The target is sex-regulated protein janus-A from Tenebrionidae, the darkling beetles. The site of interest is one face of a helix, together with a neighbouring strand and nearby loops. The binder is an antibody Fv. All structures and outcomes here come from computation, and none has been checked by experiment.

Target sequence: MSVIPQVADADIDPNGVFKYILIKLTCPNSDGKIEEKNIVRGYASCPYHSDINDKVTEELQNLKSAKTIRDWRTKVLGGGRINHDSEAKNIKVYGYSQGYGKADHEITVEILKKKYCDYNITWSDEGY

Starting Fv: VH: QITLKESGPTLVKPTQTLTLTCTVSGFSVENYNMHWIRQPPGKALEWLGVINNKDKKNYNAAFMSRLTITKDNSKNQVVLTMNNMDPVDTATYYCARSYADHRIIRYWGQGTLVTVSS VL: DIQMTQSPSSLSASVGDRVTITCKASQDVKKPLAWYQQKPGKAPKLLIYDATKRKTGVPDRFSGSGYGTDFTFTISSLQPEDIATYFCQQGITPPVTFGQGTKLEIK

In silico complex, binder last:
Amino acid sequence: MSVIPQVADADIDPNGVFKYILIKLTCPNSDGKIEEKNIVRGYASCPYHSDINDKVTEELQNLKSAKTIRDWRTKVLGGGRINHDSEAKNIKVYGYSQGYGKADHEITVEILKKKYCDYNITWSDEGY
Amino acid sequence: QITLKESGPTLVKPTQTLTLTCTVSGFSVENYNMHWIRQPPGKALEWLGVINNKDKKNYNAAFMSRLTITKDNSKNQVVLTMNNMDPVDTATYYCARSYADHRIIRYWGQGTLVTVSS
Amino acid sequence: DIQMTQSPSSLSASVGDRVTITCKASQDVKKPLAWYQQKPGKAPKLLIYDATKRKTGVPDRFSGSGYGTDFTFTISSLQPEDIATYFCQQGITPPVTFGQGTKLEIK
Repeated sequence: MSVIPQVADADIDPNGVFKYILIKLTCPNSDGKIEEKNIVRGYASCPYHSDINDKVTEELQNLKSAKTIRDWRTKVLGGGRINHDSEAKNIKVYGYSQGYGKADHEITVEILKKKYCDYNITWSDEGY
Repeated sequence: QITLKESGPTLVKPTQTLTLTCTVSGFSVENYNMHWIRQPPGKALEWLGVINNKDKKNYNAAFMSRLTITKDNSKNQVVLTMNNMDPVDTATYYCARSYADHRIIRYWGQGTLVTVSS
Repeated sequence: DIQMTQSPSSLSASVGDRVTITCKASQDVKKPLAWYQQKPGKAPKLLIYDATKRKTGVPDRFSGSGYGTDFTFTISSLQPEDIATYFCQQGITPPVTFGQGTKLEIK
């Protein structure tokens, strides 16, 4: 059973080059035990990495208001860019966020492989 | 809905220490750069300092000897402490949030007027 | 420190006029340049970021241009609700610095 199933592990735009962030999400479960997982978010509509975190905050606050989750806490672990080509089934994860630093792209790729299991997914520490 | 609200005394005497608290809602302060900025009556805005998303602090050199900015992530608060207040420090004090990637201020609090007089 | 110098310091114009305010930086600030509107007794409101980009919800009559040291803010057709003080801010290098402001009034 996946941890915190109410929140998707990955949500990224289907095509294009866009900024992304890697987030540690923390939620209490019904027993009061703290559960946590890393999640990936990236959207072409977000000109800054902090804009992505604003959208994620809205997502989580909506879930809390609907009582789908009891509470939430996030820590942005870093950022970068994603080049997503859904027709070619390629994803490249690279770059960094000036404000949040470089995400560990290997972690991001492992998360993305679970959702995009038929893709070629690569990462690079270079670029912006 | 993102909001920032400054609270604390509106009147302090010269030599006293000012403490202002910024309470935010709609975001977690730990993921953002939080600034204090003031505006003396009829004058330009003056940047006091920032505490960033990695808790690193950067203060305006003109104030750094008497200025402390701290962040309490569990209370979603940012606190300004300014020692040895003087009548020239009379100003509206603003809490503010910048973009994480740049120091452009995106959200401002309402501001609180602090008067320094006997 | 990077000084931000605005021109003019005050301006009086009629409804419908094109208004232009300039901001000059003492050093290259590249792109992170913002323009704010501040009405009396209110907090500043972000209009333009990265010199040219309009914040969501800001009317089309507001625009910005420039790069490096010379920046321009324009209101294409002045409206009565645009009475305010306008100022620029550089975001590239601490300390963060602001222009001294331009007070805009309607004739």

Numbering runs sequentially along each chain. Antibody residues carry the label VH or VL, and residues without either label belong to the target.

In the starting model, CDR-H1 meets the target strand at R73 to V76 and reaches across to N53 and D54 on the helix. CDR-H3 lies against Y48, the start of the helix and the loop carrying S97, G99 and Y100. CDR-H2 also touches that loop, while VL approaches Y48. Each candidate makes one swap in the current lead, which at first is the starting Fv.

Q: Would VH E30P be predicted to leave the Fv binding the target any differently from the current lead?

A: Yes, more weakly. VH E30, in CDR-H1, forms a salt bridge with target R73, and with proline there the complex cannot be modelled reliably. Proline removes the charge and also restricts the backbone, so either effect may be responsible. The glutamate stays.

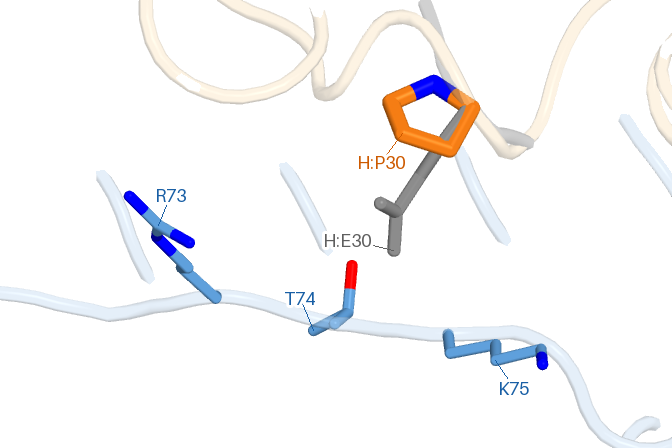
VH E30P beside target R73, T74 and K75, with the old side chain gray, the new one orange and target residues blue. Only one of the repeated predictions is pictured each time, with dashes for its possible hydrogen bonds; only those that persist from model to model count as bonds in the text.

Q: Does VH H102Y give the target a stronger predicted partner than the current lead?

A: No, a roughly equivalent one. VH H102, in CDR-H3, rests against target Y48. The tyrosine finds no lasting contact, and neighbouring VH D101 also loses its packing against Y48. Since these losses cost so little, that packing probably contributes only modestly. The swap is not kept.

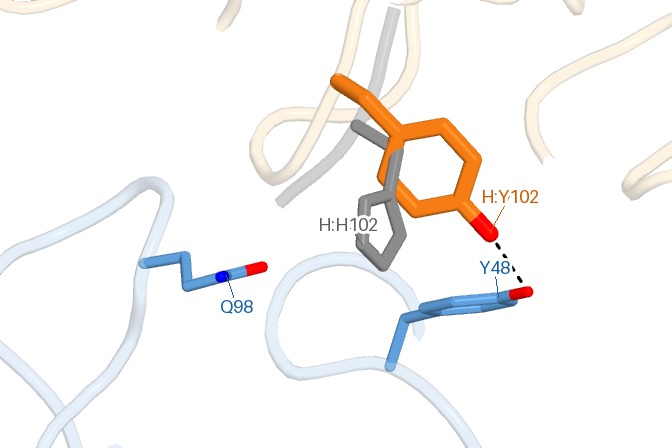
VH H102Y with target Y48 and Q98.

Q: What is the expected affinity change for the VL D50S candidate?

A: A decrease. VL D50, in CDR-L2, hydrogen bonds to target Y48, and the serine candidate has no dependable placement on the target. A carboxylate is a good acceptor for a tyrosine hydroxyl, and the shorter, neutral serine may be a poor substitute. The current lead is unchanged.

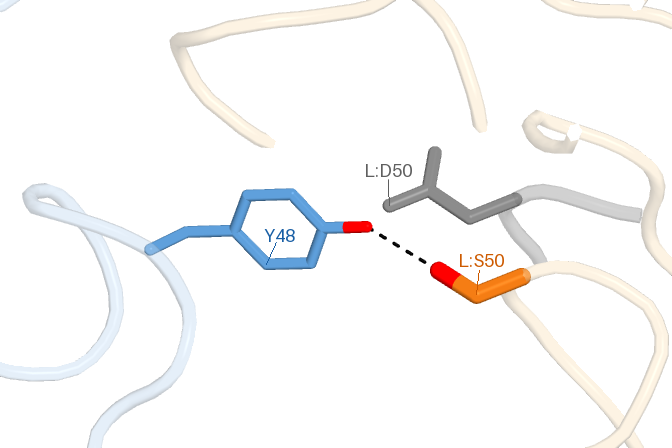
VL D50S with target Y48.

Q: Would VH H102N count as an affinity-maturing swap in the predictions?

A: Yes, it raises predicted affinity. Where the histidine only leans on target Y48, the asparagine forms a hydrogen bond with it. Taken with the neutral result for tyrosine, this suggests that a compact polar group is more useful at this CDR-H3 position than a ring. VH H102N is carried forward in the current lead.

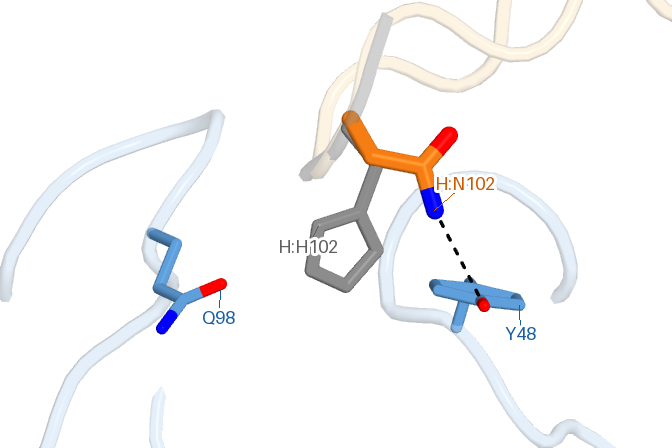
VH H102N with target Y48 and Q98.

Q: Does the VH D101Q candidate retain, exceed or fall short of the modelled binding of the current lead?

A: It falls far short. VH D101, in CDR-H3, sits against target Y48 and hydrogen bonds to S97 and to the backbone of H49 and G99. Glutamine yields no trustworthy complex. It is both longer and uncharged, so this candidate alone cannot tell us which difference matters. The swap is dropped.

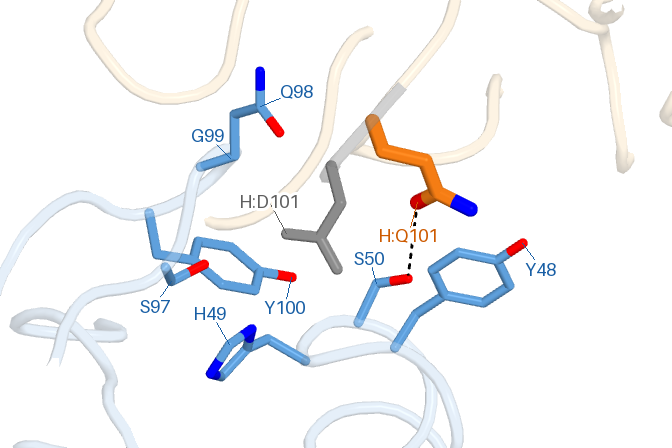
VH D101Q among target Y48, H49, S50 and S97 to Y100.

Q: What consequence is VL D50I predicted to have for binding to the target?

A: Binding is expected to become much weaker. In the current lead, VL D50 both hydrogen bonds to target Y48 and packs against it. With isoleucine, the binding arrangement is uncertain. A small polar residue and a branched hydrophobic one have now both lost ground here, which points to a preference for the carboxylate. VL D50 is retained.

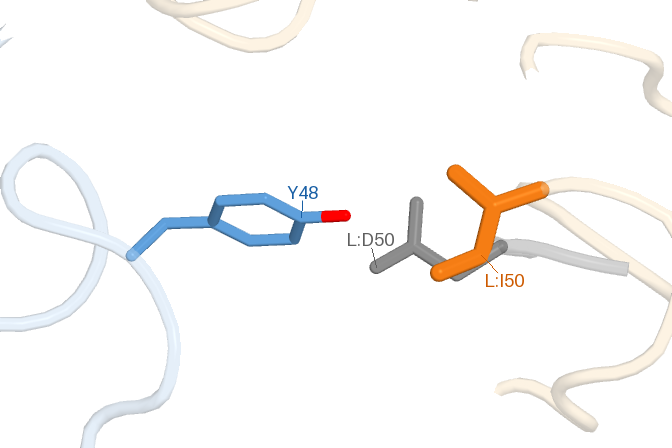
VL D50I with target Y48.

Q: Would VH F27Y make the Fv's computed binding any different from that of the current lead?

A: Yes, far weaker. VH F27, in CDR-H1, only grazes target T57, and the tyrosine candidate gives no reliable structure to inspect. So slight a contact does not explain so large a loss. The added hydroxyl might disturb the packing of the loop itself, but that is conjecture. The phenylalanine stays.

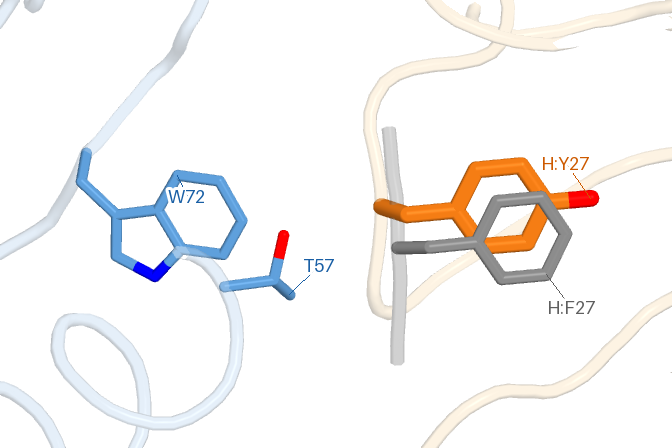
VH F27Y with target T57 and W72.

Q: Is the VH Y32N candidate expected to be a stronger partner for the target than the current lead?

A: No, a weaker one. VH Y32 reaches from CDR-H1 to the target helix, where it packs against N53 and D54 and hydrogen bonds to both, including the D54 backbone. Asparagine keeps no stable contact, probably because it is too short.

The losses spread further. The hydrogen bonds from the VH N31 backbone to target Y100 and from VH N102 to Y48 disappear, as does the packing of VL D50 against Y48. The current lead stands.

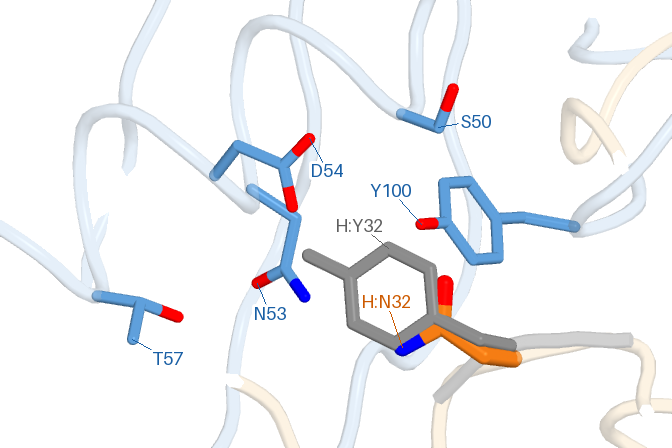
VH Y32N with target S50, N53, D54, T57 and Y100.

Q: What change in affinity is expected from VH N31M?

A: A large decrease. VH N31, in CDR-H1, hydrogen bonds to the target strand through the backbone of T74 and V76 and the side chain of T74. It also lies against K75 and V76, while its own backbone bonds to Y100. The methionine candidate cannot be placed with confidence. A likely reason is that an amide can both donate and accept hydrogen bonds along a strand, which a largely nonpolar side chain cannot match. The swap is set aside.

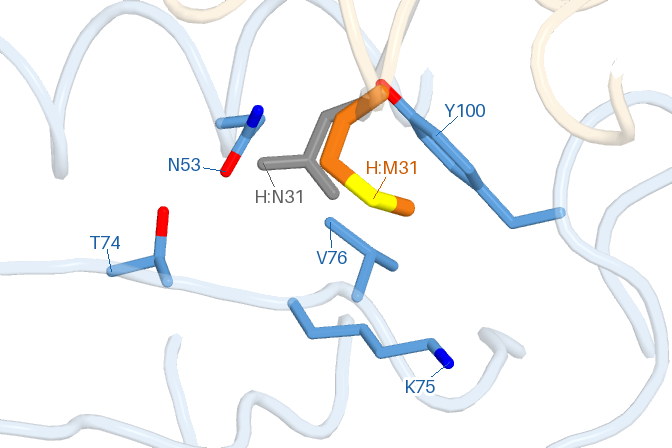
VH N31M with target N53, T74, K75, V76 and Y100.

Q: Would VH Y32S be predicted to mature affinity?

A: No, it erodes predicted affinity. Like asparagine, serine gives up the tyrosine's hold on target N53 and D54 and finds no steady replacement. Elsewhere, VH A100 loses its backbone hydrogen bond to S50, VH N102 its bond to Y48, and VL D50 its packing against Y48. A hydroxyl alone seems insufficient without the ring that carries it to the helix and supplies a packing surface. VH Y32 remains.

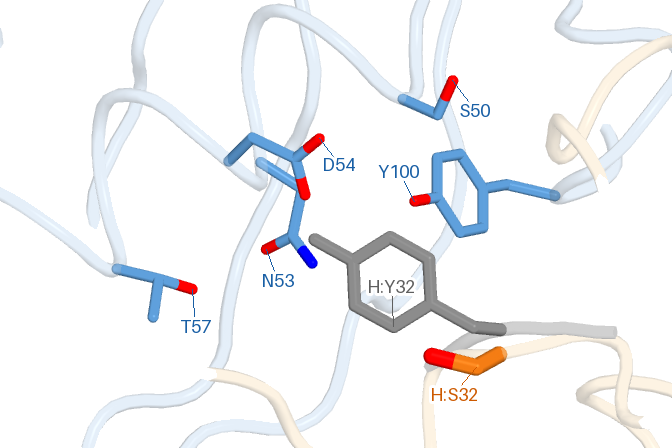
VH Y32S with target S50, N53, D54, T57 and Y100.

Q: Does predicted binding with VH N31Q match, exceed or fall short of that of the current lead?

A: It falls short by a wide margin. Glutamine keeps the amide with which VH N31 bonds to target T74 and V76, yet no convincing complex emerges. The extra methylene presumably pushes that amide out of register with the strand. Together with the methionine result, this suggests that the position has little tolerance for a longer side chain. The asparagine is kept.

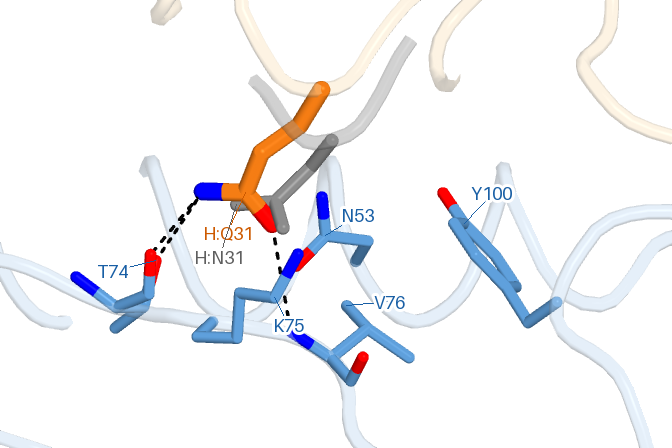
VH N31Q with target N53, T74, K75, V76 and Y100.

Q: What does VH D101E do to the modelled binding of the Fv?

A: Predicted binding becomes stronger. Glutamate preserves the aspartate's packing against target Y48 and its hydrogen bond to the H49 backbone. It lets go of S97 and G99 and instead settles against S50, bonding to both its backbone and its side chain. Elsewhere, VH S28 gains a hydrogen bond to T74, while VH N102 loses its bond to Y48.

H49 and S50 begin the target helix, where exposed backbone NH groups generally welcome a negative charge. Glutamine has about the same reach and fares badly, so the benefit probably depends on the charge as well as the length. VH D101E is carried forward, making the current lead VH D101E/H102N.

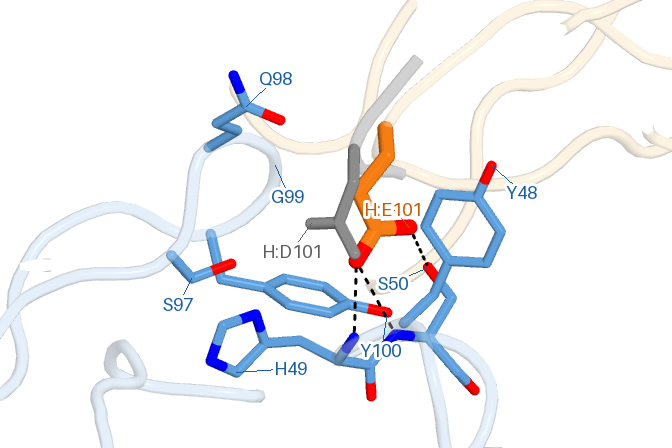
VH D101E among target Y48, H49, S50 and S97 to Y100.

Q: Would the Fv be expected to bind any differently with VH E101L?

A: Yes, much more weakly. The leucine side chain cannot reproduce the glutamate's hydrogen bonds to target H49 and S50, and the model settles on no reliable arrangement. Both acids serve at this position and both neutral replacements do poorly, which strengthens the case for a carboxylate. VH E101 stays.

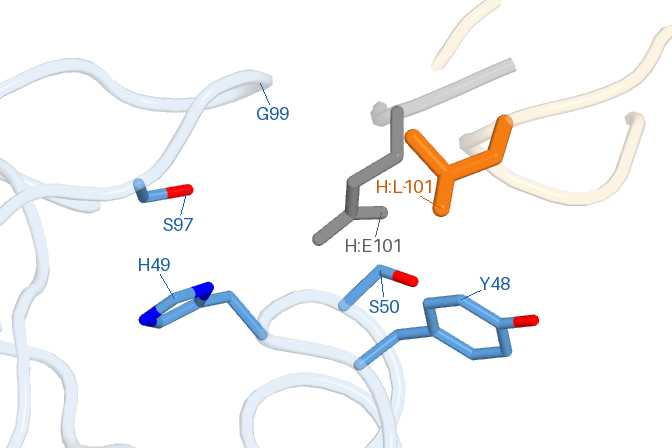
VH E101L with target Y48, H49, S50, S97 and G99.

Q: Does VH S28T offer the target a stronger partner than the current lead, according to the predictions?

A: No, a weaker one. VH S28, in CDR-H1, hydrogen bonds to the backbone and side chain of target T74, whereas threonine rests against W72 instead. The wider interface shifts too. VH Y32 gains packing against S50 and D54, and VH R106 gains a salt bridge with D51, but VH A100 stops packing against G99 and VH E101 against S50.

The added methyl group may keep the hydroxyl from facing T74, and the new contacts apparently do not make up for those lost. The serine is retained.

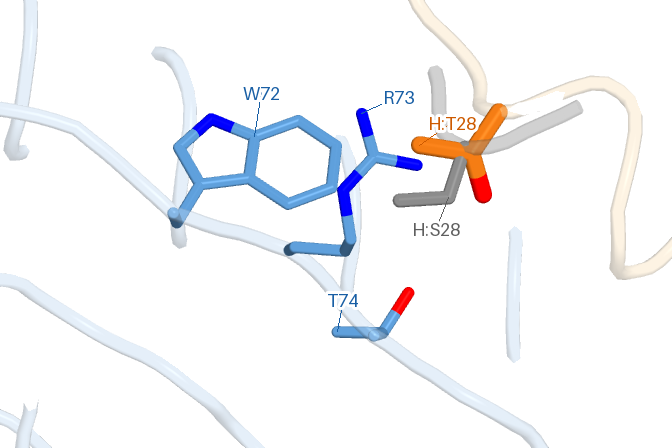
VH S28T with target W72, R73 and T74.

Q: How is affinity expected to change in the VH A100H candidate?

A: It is predicted to drop sharply. VH A100, in CDR-H3, tucks against target G99 and Y100 while its backbone hydrogen bonds to S50. With histidine, the Fv has no well-defined position on the target. The space between helix and loop probably fits a methyl group but not an imidazole ring. The swap is not adopted.

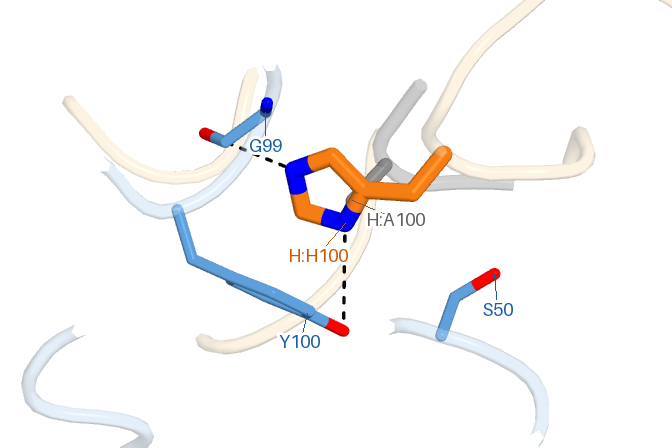
VH A100H with target S50, G99 and Y100.

Q: Would the predictions class VH N53V as an affinity-maturing swap?

A: Yes, computed affinity rises greatly. VH N53, in CDR-H2, hydrogen bonds to the backbone of target G99. Valine exchanges that bond for packing against Y100, and VH E101 gains packing against H49. A nonpolar side chain on an aromatic surface may be worth more here than a hydrogen bond that must compete with water. The swap joins the current lead.

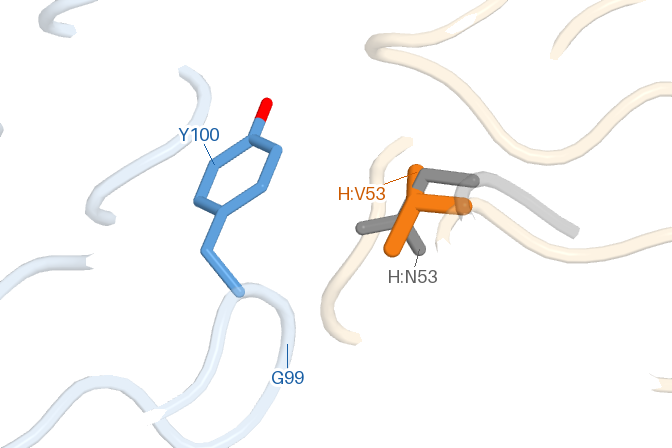
VH N53V with target G99 and Y100.

The best design overall is VH N53V/D101E/H102N, with VL unchanged. It is predicted to bind far better than the starting Fv, and its interface is modelled with confidence.

Final Fv: VH: QITLKESGPTLVKPTQTLTLTCTVSGFSVENYNMHWIRQPPGKALEWLGVINVKDKKNYNAAFMSRLTITKDNSKNQVVLTMNNMDPVDTATYYCARSYAENRIIRYWGQGTLVTVSS VL: DIQMTQSPSSLSASVGDRVTITCKASQDVKKPLAWYQQKPGKAPKLLIYDATKRKTGVPDRFSGSGYGTDFTFTISSLQPEDIATYFCQQGITPPVTFGQGTKLEIK

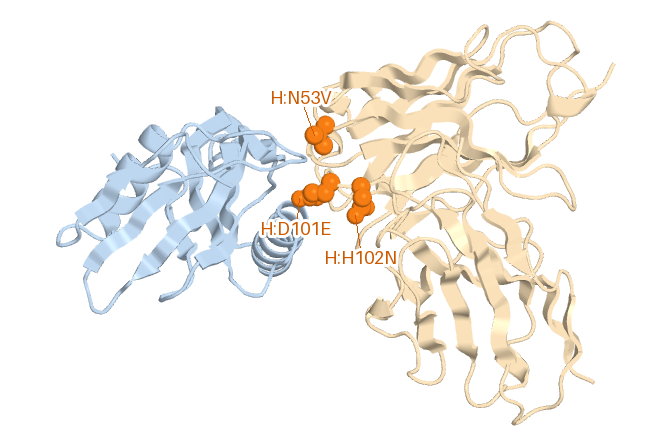
The whole final complex, with the target pale blue, the Fv pale orange and the side chains of VH N53V/D101E/H102N as orange spheres.

Along the target strand, the predictions favor short polar side chains, with VH S28 bonding to T74 and VH N31 to T74 and V76. At the start of the helix they favor an acid at VH 101, preferably glutamate. Further along, they favor the reach of VH Y32 toward N53 and D54. VH R97 and VH Y99 also engage D54 in the final model, though no swap tests them.

Beside target Y100, compact nonpolar residues do best, namely VH V53 and VH A100. Target Y48 is best served by the carboxylate of VL D50. Asparagine is the preferred residue among those tried at VH 102, although its bond to Y48 is absent from the final model.

The predictions argue against removing the acid at VH 101 or VL 50, lengthening VH N31, shrinking VH Y32 or putting a bulky ring at VH 100. They also disfavor proline at VH 30, and even such small additions to CDR-H1 as a hydroxyl on VH F27 or a methyl on VH S28.